# Designing a minibinder against a MarR-type protein

The surface covered by the binder is mostly helical. It takes in a hydrophobic stretch near the target's C-terminus, an acidic cluster beside it, and an aromatic patch next to exposed backbone. The target is an HTH marR-type domain-containing protein, and the binder is a three-helix design of 72 residues. All structures and binding effects described here are predicted by computation, not measured.

Target sequence: MKMKTSPSTTSPIDTDRLADFVLFTQRSCILNLSSELSRGNISFPQFFLLAYLSSEDYLTMSDIAKKMGHSTAAATGLVDRLEKLSYVERVHAAEDRRKIMVRITQKGTELVARMRREIATNLSDVMSEMDEEEADTVDHANRALSGRSL

Starting binder: PSKKEVLRRKAQTLLREAAERVKEDPGSERARRLFAVIVFVVRVNLGGNPDFTYGEVEEIIREAEEEVERAQ

Predicted starting complex, target first:
Amino acid sequence: MKMKTSPSTTSPIDTDRLADFVLFTQRSCILNLSSELSRGNISFPQFFLLAYLSSEDYLTMSDIAKKMGHSTAAATGLVDRLEKLSYVERVHAAEDRRKIMVRITQKGTELVARMRREIATNLSDVMSEMDEEEADTVDHANRALSGRSL
Amino acid sequence: PSKKEVLRRKAQTLLREAAERVKEDPGSERARRLFAVIVFVVRVNLGGNPDFTYGEVEEIIREAEEEVERAQ
Repeated sequence: MKMKTSPSTTSPIDTDRLADFVLFTQRSCILNLSSELSRGNISFPQFFLLAYLSSEDYLTMSDIAKKMGHSTAAATGLVDRLEKLSYVERVHAAEDRRKIMVRITQKGTELVARMRREIATNLSDVMSEMDEEEADTVDHANRALSGRSL
Repeated sequence: PSKKEVLRRKAQTLLREAAERVKEDPGSERARRLFAVIVFVVRVNLGGNPDFTYGEVEEIIREAEEEVERAQ
């Protein structure tokens, strides 16, 4: 399996490589590996949507509802809350100004980046304590679920 | 069965196996740590898969977390 991501130049070697490896399967939040999530400063659905938006330019409300497994009304509520916090904004689509799209703001991008660093640090600590059997179990699980054999 | 159903079953099996290790020794930090990392692996791989919604992934995880909680 081949990944197309660029290597990082500024973070701990193992955690950046692991993050790059995970980008093939897309990033998501880690419950209990982030102080923001543990303190309730941001909910897991909120972080998941922000992380997803950080990898996209724009999404329609329908795209968001589909990815979240929510009704359009529930997705609208989630977006409204994130917009109130200034983590996302509604914008017009470049090709069709009648279409309203959602994108992450700079404030939201900075939050995701901070949470990613915290998660990577805490994951590195966990991985550094694993014995060979644990590491093999994790590797097996990751390969079994990638959907791209090996 | 569909590719999605195969992946769902694989995730459920992996989580159940990790939960069993916790149930066999509830005081084991090693078992609890491994379970938490397997939850992370499931969340990342299925959450990044376009065929799965956030709600579906969290439901799979929640079922396994409830098993661990009942063993407490």

Each candidate makes substitutions in the parent sequence, the best design so far, and is compared with it. Substitutions are always in the binder.

## The target's C-terminal helix

The first candidate combines R21→Q, L34→I and V41→A. In binder helix 1, R21 grazes the target's E133 and T137. In helix 2, L34 rests on target T137, and V41 on target A141 and N142.

The predicted effect is strongly negative, and no reliable binding pose emerges. Alanine may leave a gap where valine fitted, but the other substitutions could be as much to blame.

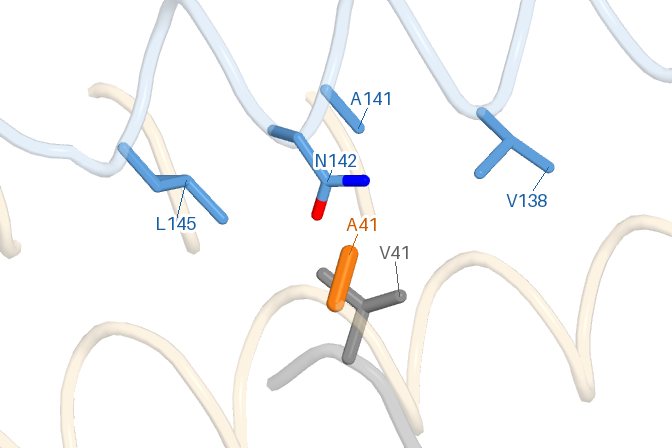
V41→A near target V138, A141, N142 and L145, with the old side chain gray, the new one orange and target residues blue. In every panel, a dashed line is a polar contact in that particular model; only those that persist from model to model count as bonds in the text.

Next, R21→M removes the same arginine from the edge of target E133, while E58→K reverses a charge in helix 3 that has no steady partner.

This candidate ranks lower. Neither new side chain holds a contact, yet the binder shifts, and its R33, G47 and T53 lose contacts with target E129, K67 and G69, respectively. Altered surface charge may be responsible, though the contacts do not establish this.

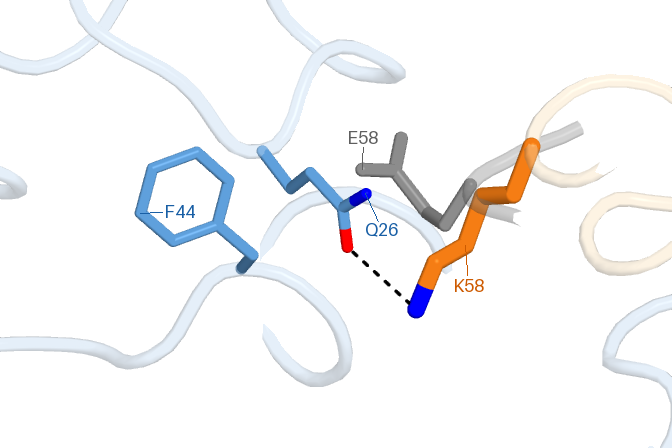
E58→K, shown with target Q26 and F44.

V41→A returns alongside K10→Q and N45→Y. Binder K10 brushes target A144 and L145, while N45, a turn beyond V41, hydrogen-bonds to target N142 and leans on L145.

The modelled interface deteriorates sharply, leaving no dependable pose. Tyrosine is unlikely to reproduce the short amide's hydrogen bond, and the recurrence of V41→A adds suspicion without isolating it.

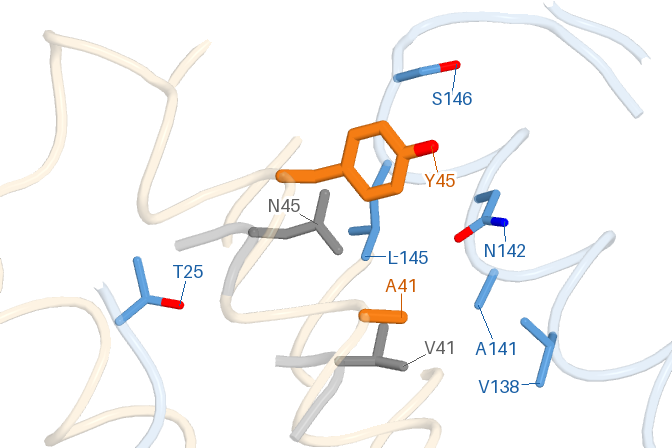
N45→Y and V41→A with target V138, A141, N142, L145 and S146.

Another candidate pairs L34→I, at the contact with target T137, with N49→L, in a binder loop that just reaches target K67.

It ranks far lower and cannot be placed with confidence. Isoleucine branches closer to the backbone than leucine and may fit helix 2 less well. Alternatively, the loop may need asparagine's polarity or backbone flexibility.

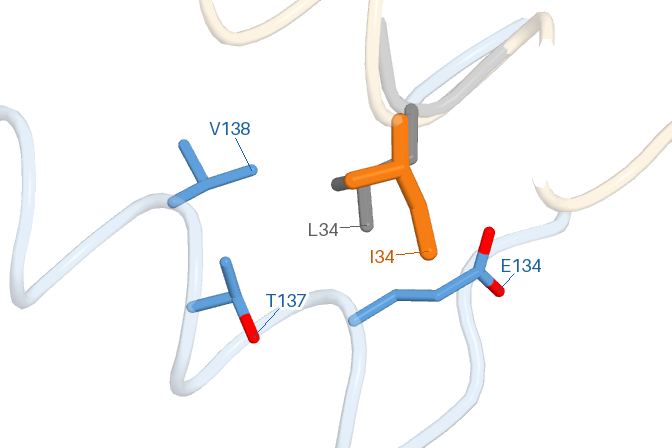
L34→I, laid onto the parent's pose, with target E134, T137 and V138.

L7→R, V41→W and E58→G come together. Binder L7 lies against target L145, V41 meets target A141 and N142, and E58 has no lasting contact.

The modelled interaction gets much weaker, with no credible pose. Arginine puts charge on a hydrophobic contact, tryptophan may overfill valine's space, and glycine tends to loosen a helix. Both smaller and larger replacements for V41 have now fared badly, suggesting a snug fit, although neither is tested alone.

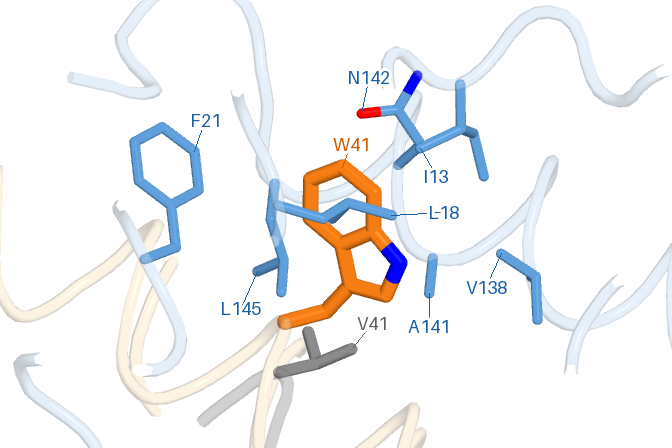
V41→W among target F21, V138, A141, N142 and L145.

Within helix 1, V6→I alters a residue with no steady target contact, and L14→F replaces a leucine touching target A141 and L145.

The ranking is essentially unchanged, so the parent sequence stays. The ring keeps those partners and adds target H140 and A144, while binder R33 stops lying against target E129. There seems to be room for a ring, but broader contact need not bring a predicted gain.

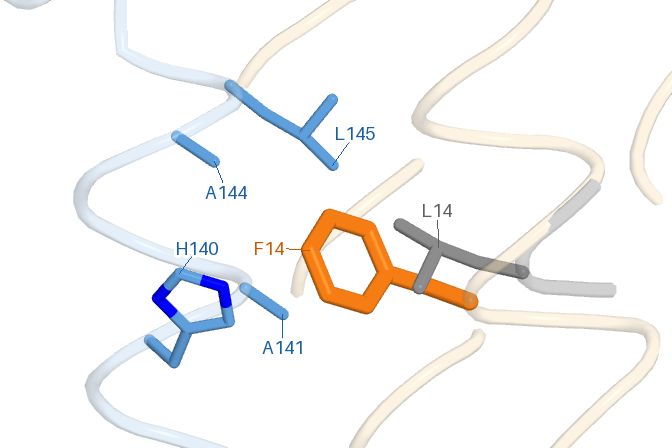
L14→F beside target H140, A141, A144 and L145.

## The aromatic patch and its neighbouring backbone

R21→K keeps the positive charge near target E133 and T137. It is paired with G47→Y at the end of helix 2, where glycine's backbone hydrogen-bonds to target K67.

The predicted effect is neutral. Binder K21 only skims target T137. Y47 gives up the hydrogen bond and settles against target F44 and F48, and binder A11 loses touch with target L145. Aromatic packing may roughly offset the losses.

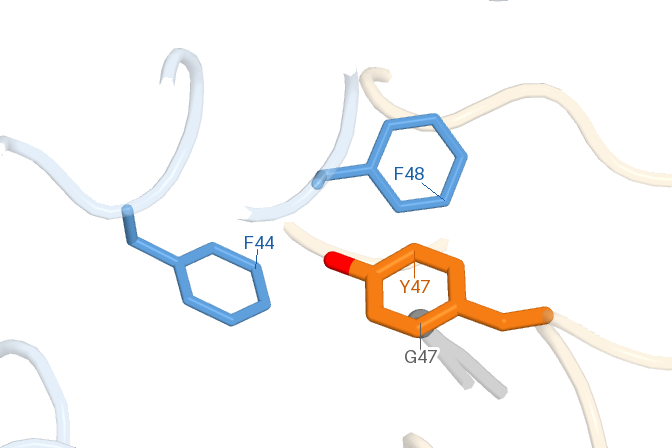
G47→Y with target F44 and F48.

Now consider R32→Y and G55→R. Binder R32, in helix 2, has no steady partner, and G55, early in helix 3, makes a backbone-to-backbone hydrogen bond with target M68.

The modelled interaction gets much stronger, and this becomes the parent sequence. In a shifted pose, binder Y32 lies against target R27, while R55 keeps the M68 bond and adds contact with target G69. Tyrosine may suit an arginine neighbour better than another positive charge does, and replacing glycine may steady helix 3. Either could contribute.

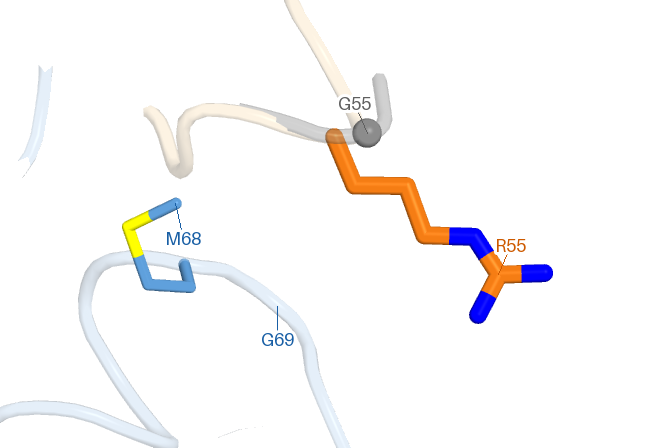
G55→R next to target M68 and G69.

R43→V and Y54→W both face the aromatic patch. Binder R43, in helix 2, touches target F44. Y54, in helix 3, nestles among target F44, P45, F48 and M68 and shares a backbone hydrogen bond with K67.

The candidate ranks lower. Binder V43 meets target F48 instead. W54 keeps the backbone bond and reaches target L49, but leaves F44 and P45. The binder moves, losing its R30 salt bridge to target E133 and its L34 contact with T137. Tyrosine may simply match this pocket's shape better.

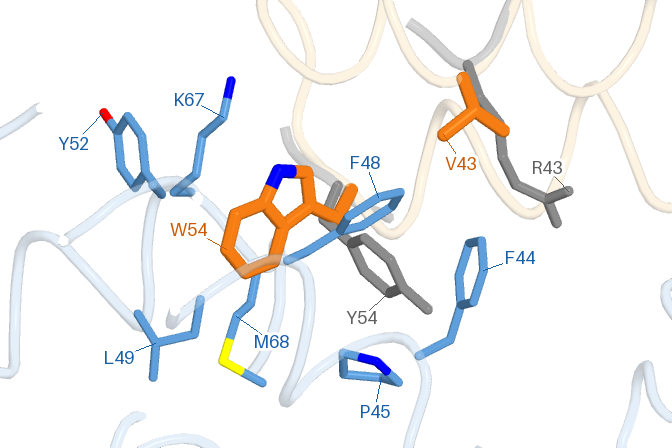
Y54→W and R43→V with target F44, P45, F48, L49, K67 and M68.

R30→K changes the helix 2 arginine that forms salt bridges with target D131, E133 and E134. With it, Y32→Q removes the ring lying against target R27.

The modelled interaction stays about as strong, and neither substitution is kept. Binder K30 still pairs with target D131 and E133, Q32 only grazes target I30, and V37 gains contact with target L31. Lysine appears adequate at the acidic cluster, and the earlier gain probably does not depend on Y32's ring.

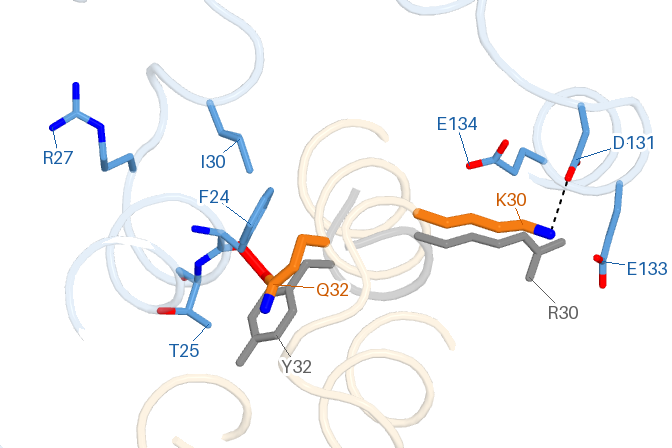
R30→K and Y32→Q with target R27, I30, D131, E133 and E134.

R43→Q and Y54→R revisit the binder residues on target F44, including the tyrosine that also meets P45, F48, K67 and M68.

Here the predicted effect is large and negative. In a displaced pose, binder Q43 touches target L23, and R54 retains only F48. The backbone bonds from binder residues 47, 52 and 54 to target K67 disappear, as does the R30 bridge to target E133. A flexible, charged chain is probably a poor substitute for the ring that seats this region.

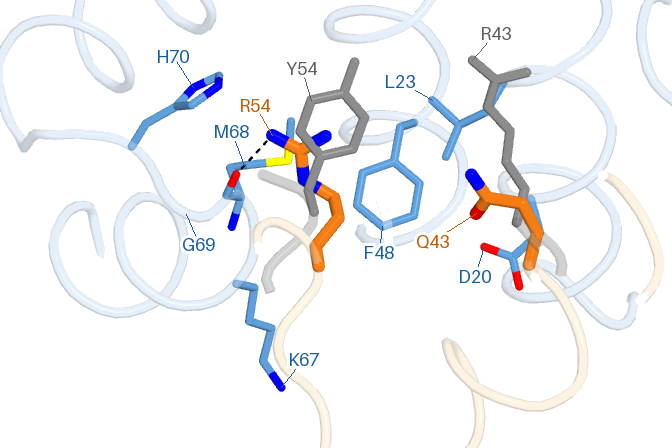
Y54→R and R43→Q with target L23, F48, K67 and M68.

A36→P and R43→F both lie in helix 2, where alanine touches target L31 and arginine touches target F44.

The ranking holds level, and the parent sequence is retained. The pose shifts and binder P36 has no steady contact, while F43 spreads across target I30, F44, F48 and L150. A gain from the ring could be masking a cost from mid-helix proline, but the two cannot be separated.

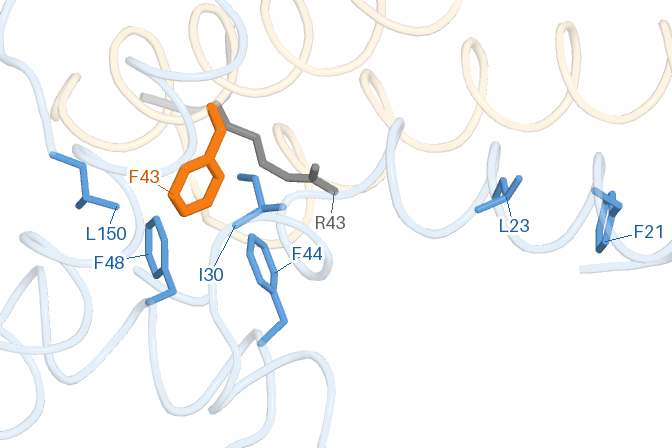
R43→F among target I30, F44, F48 and L150.

## Along the binder's helices

V42→E and N45→D introduce acids into helix 2. Both original residues touch target L145, and N45 also contacts target S146 and hydrogen-bonds to N142.

The modelled interface deteriorates severely, and no trustworthy pose remains. Burying charge against leucine is likely to be costly, and aspartate lacks asparagine's side-chain hydrogen-bond donor.

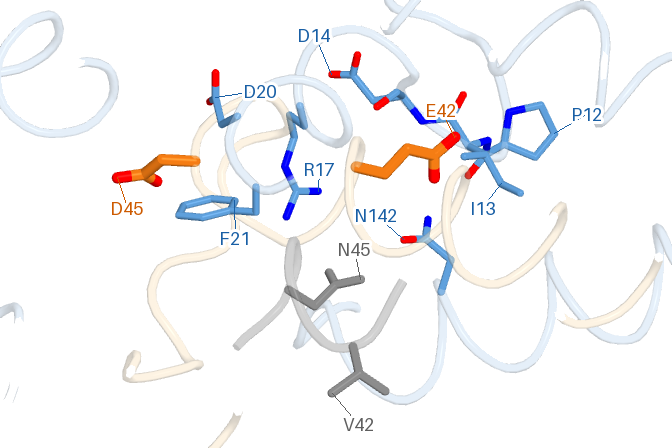
N45→D and V42→E, laid onto the parent's pose, with target R17, D20, F21 and N142.

E29→L replaces a helix 2 residue with no steady partner, and R43→Y places a tyrosine where arginine meets target F44.

The modelled interaction gets weaker. Binder L29 finds no partner, and Y43 touches target I30 and F44. As the pose shifts, binder E65 gains a salt bridge to target R27, but R30 loses its bridge to target E133 and its packing against E134. A ring at position 43 is apparently no guarantee of a predicted gain.

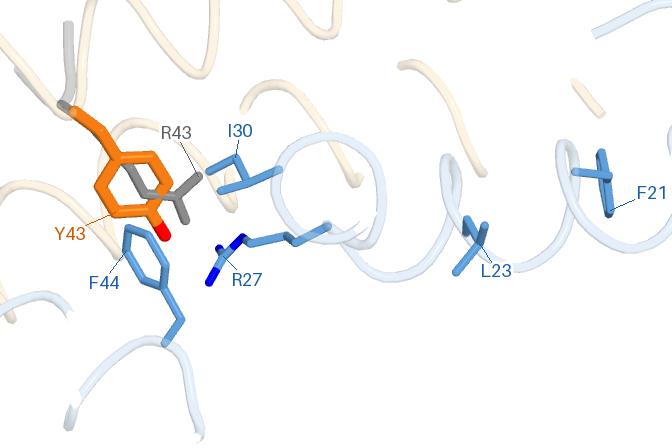
R43→Y with target R27, I30 and F44.

Y32→K, L34→N and F40→S all make helix 2 more polar. The original residues contact target R27, T137, and the pair L33 and L123, respectively.

This candidate ranks far lower. Binder K32 has no stable contact, N34 only brushes target T137, and S40 skims target C29, I30 and L33. The binder shifts, and its I38 leaves target V138. Lost hydrophobic packing is the likely cause, since serine cannot fill a phenyl ring's space.

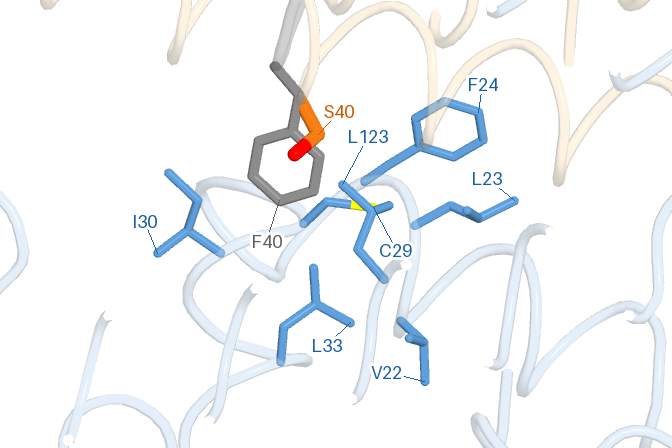
F40→S with target C29, I30, L33 and L123.

L14→F reappears with E29→P and R43→W. Binder L14 touches target A141 and L145, E29 has no steady partner, and R43 rests on target F44.

The modelled interface improves, giving a new parent sequence. Binder F14 again adds target H140 and A144, P29 makes no steady contact, and W43 covers target I30, F44 and F48. The gain comes despite binder R30 losing its E133 bridge and E134 packing, and L34 leaving target T137. Tryptophan's broad face may help, as may proline near the start of a helix. Yet F43 reached the same residues without a net gain, so contacts alone do not explain the result.

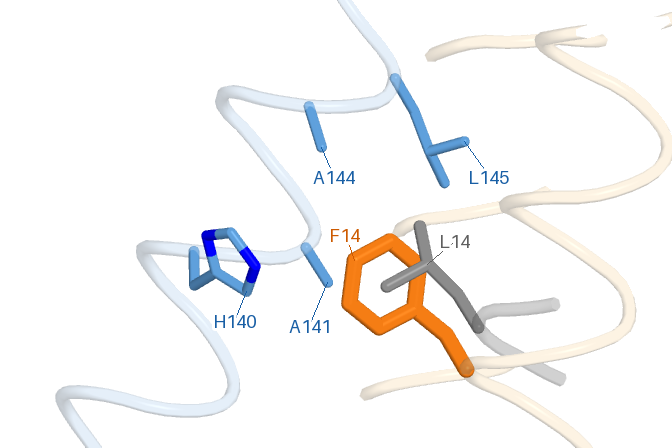
L14→F against target H140, A141, A144 and L145.

K10→I and E69→K alter peripheral residues. Binder K10 grazes target A144 and L145, while E69, in helix 3, just reaches target T25 and Q26.

The predicted effect is strongly negative, with no reliable pose. Such light contacts do not account for a change this large, though a new positive charge near target R27 might contribute.

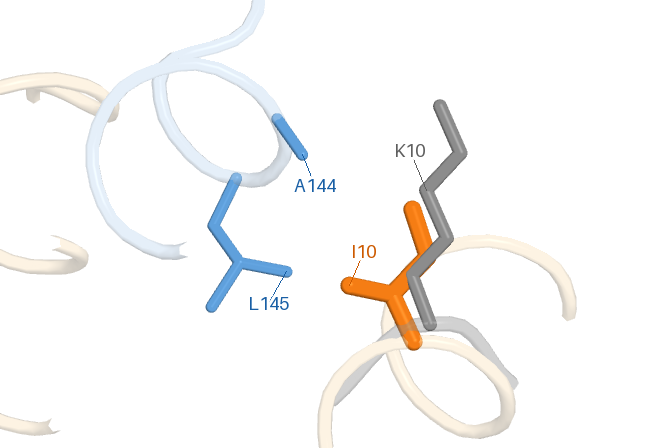
K10→I, laid onto the parent's pose, beside target A144 and L145.

## What the target asks of a binder

The best design carries L14→F, E29→P, R32→Y, R43→W and G55→R. It ranks far higher than the start, and its interface is predicted with confidence.

Final binder: PSKKEVLRRKAQTFLREAAERVKEDPGSPRAYRLFAVIVFVVWVNLGGNPDFTYREVEEIIREAEEEVERAQ

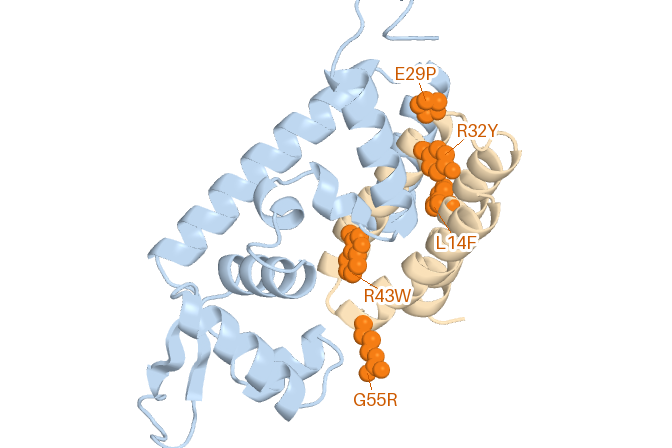
The whole final complex, with the target pale blue, the binder pale orange and side chains that differ from the start as orange spheres.

The predictions favor a hydrophobic face along the target's C-terminal helices. Binder L7, A11, F14 and L46 surround target L145, V37 and I38 meet V138, and F40 reaches L33, I119 and L123. Compact V41 and the amide of N45 suit target A141 and N142.

At target F44 and F48, they favor binder Y54 with W43 alongside, supported by backbone hydrogen bonds to target K67 and M68, the latter from R55. Charge belongs at the edges: basic residues at binder positions 21, 30 and 33 face the target's acidic cluster, and E66 pairs with target R27.

Because substitutions come in groups, the cautions are inferences. The predictions argue against resizing binder V41, replacing L34, N45 or Y54, making F40 polar, putting charge against target L145, or turning helix 3 glutamates into lysines.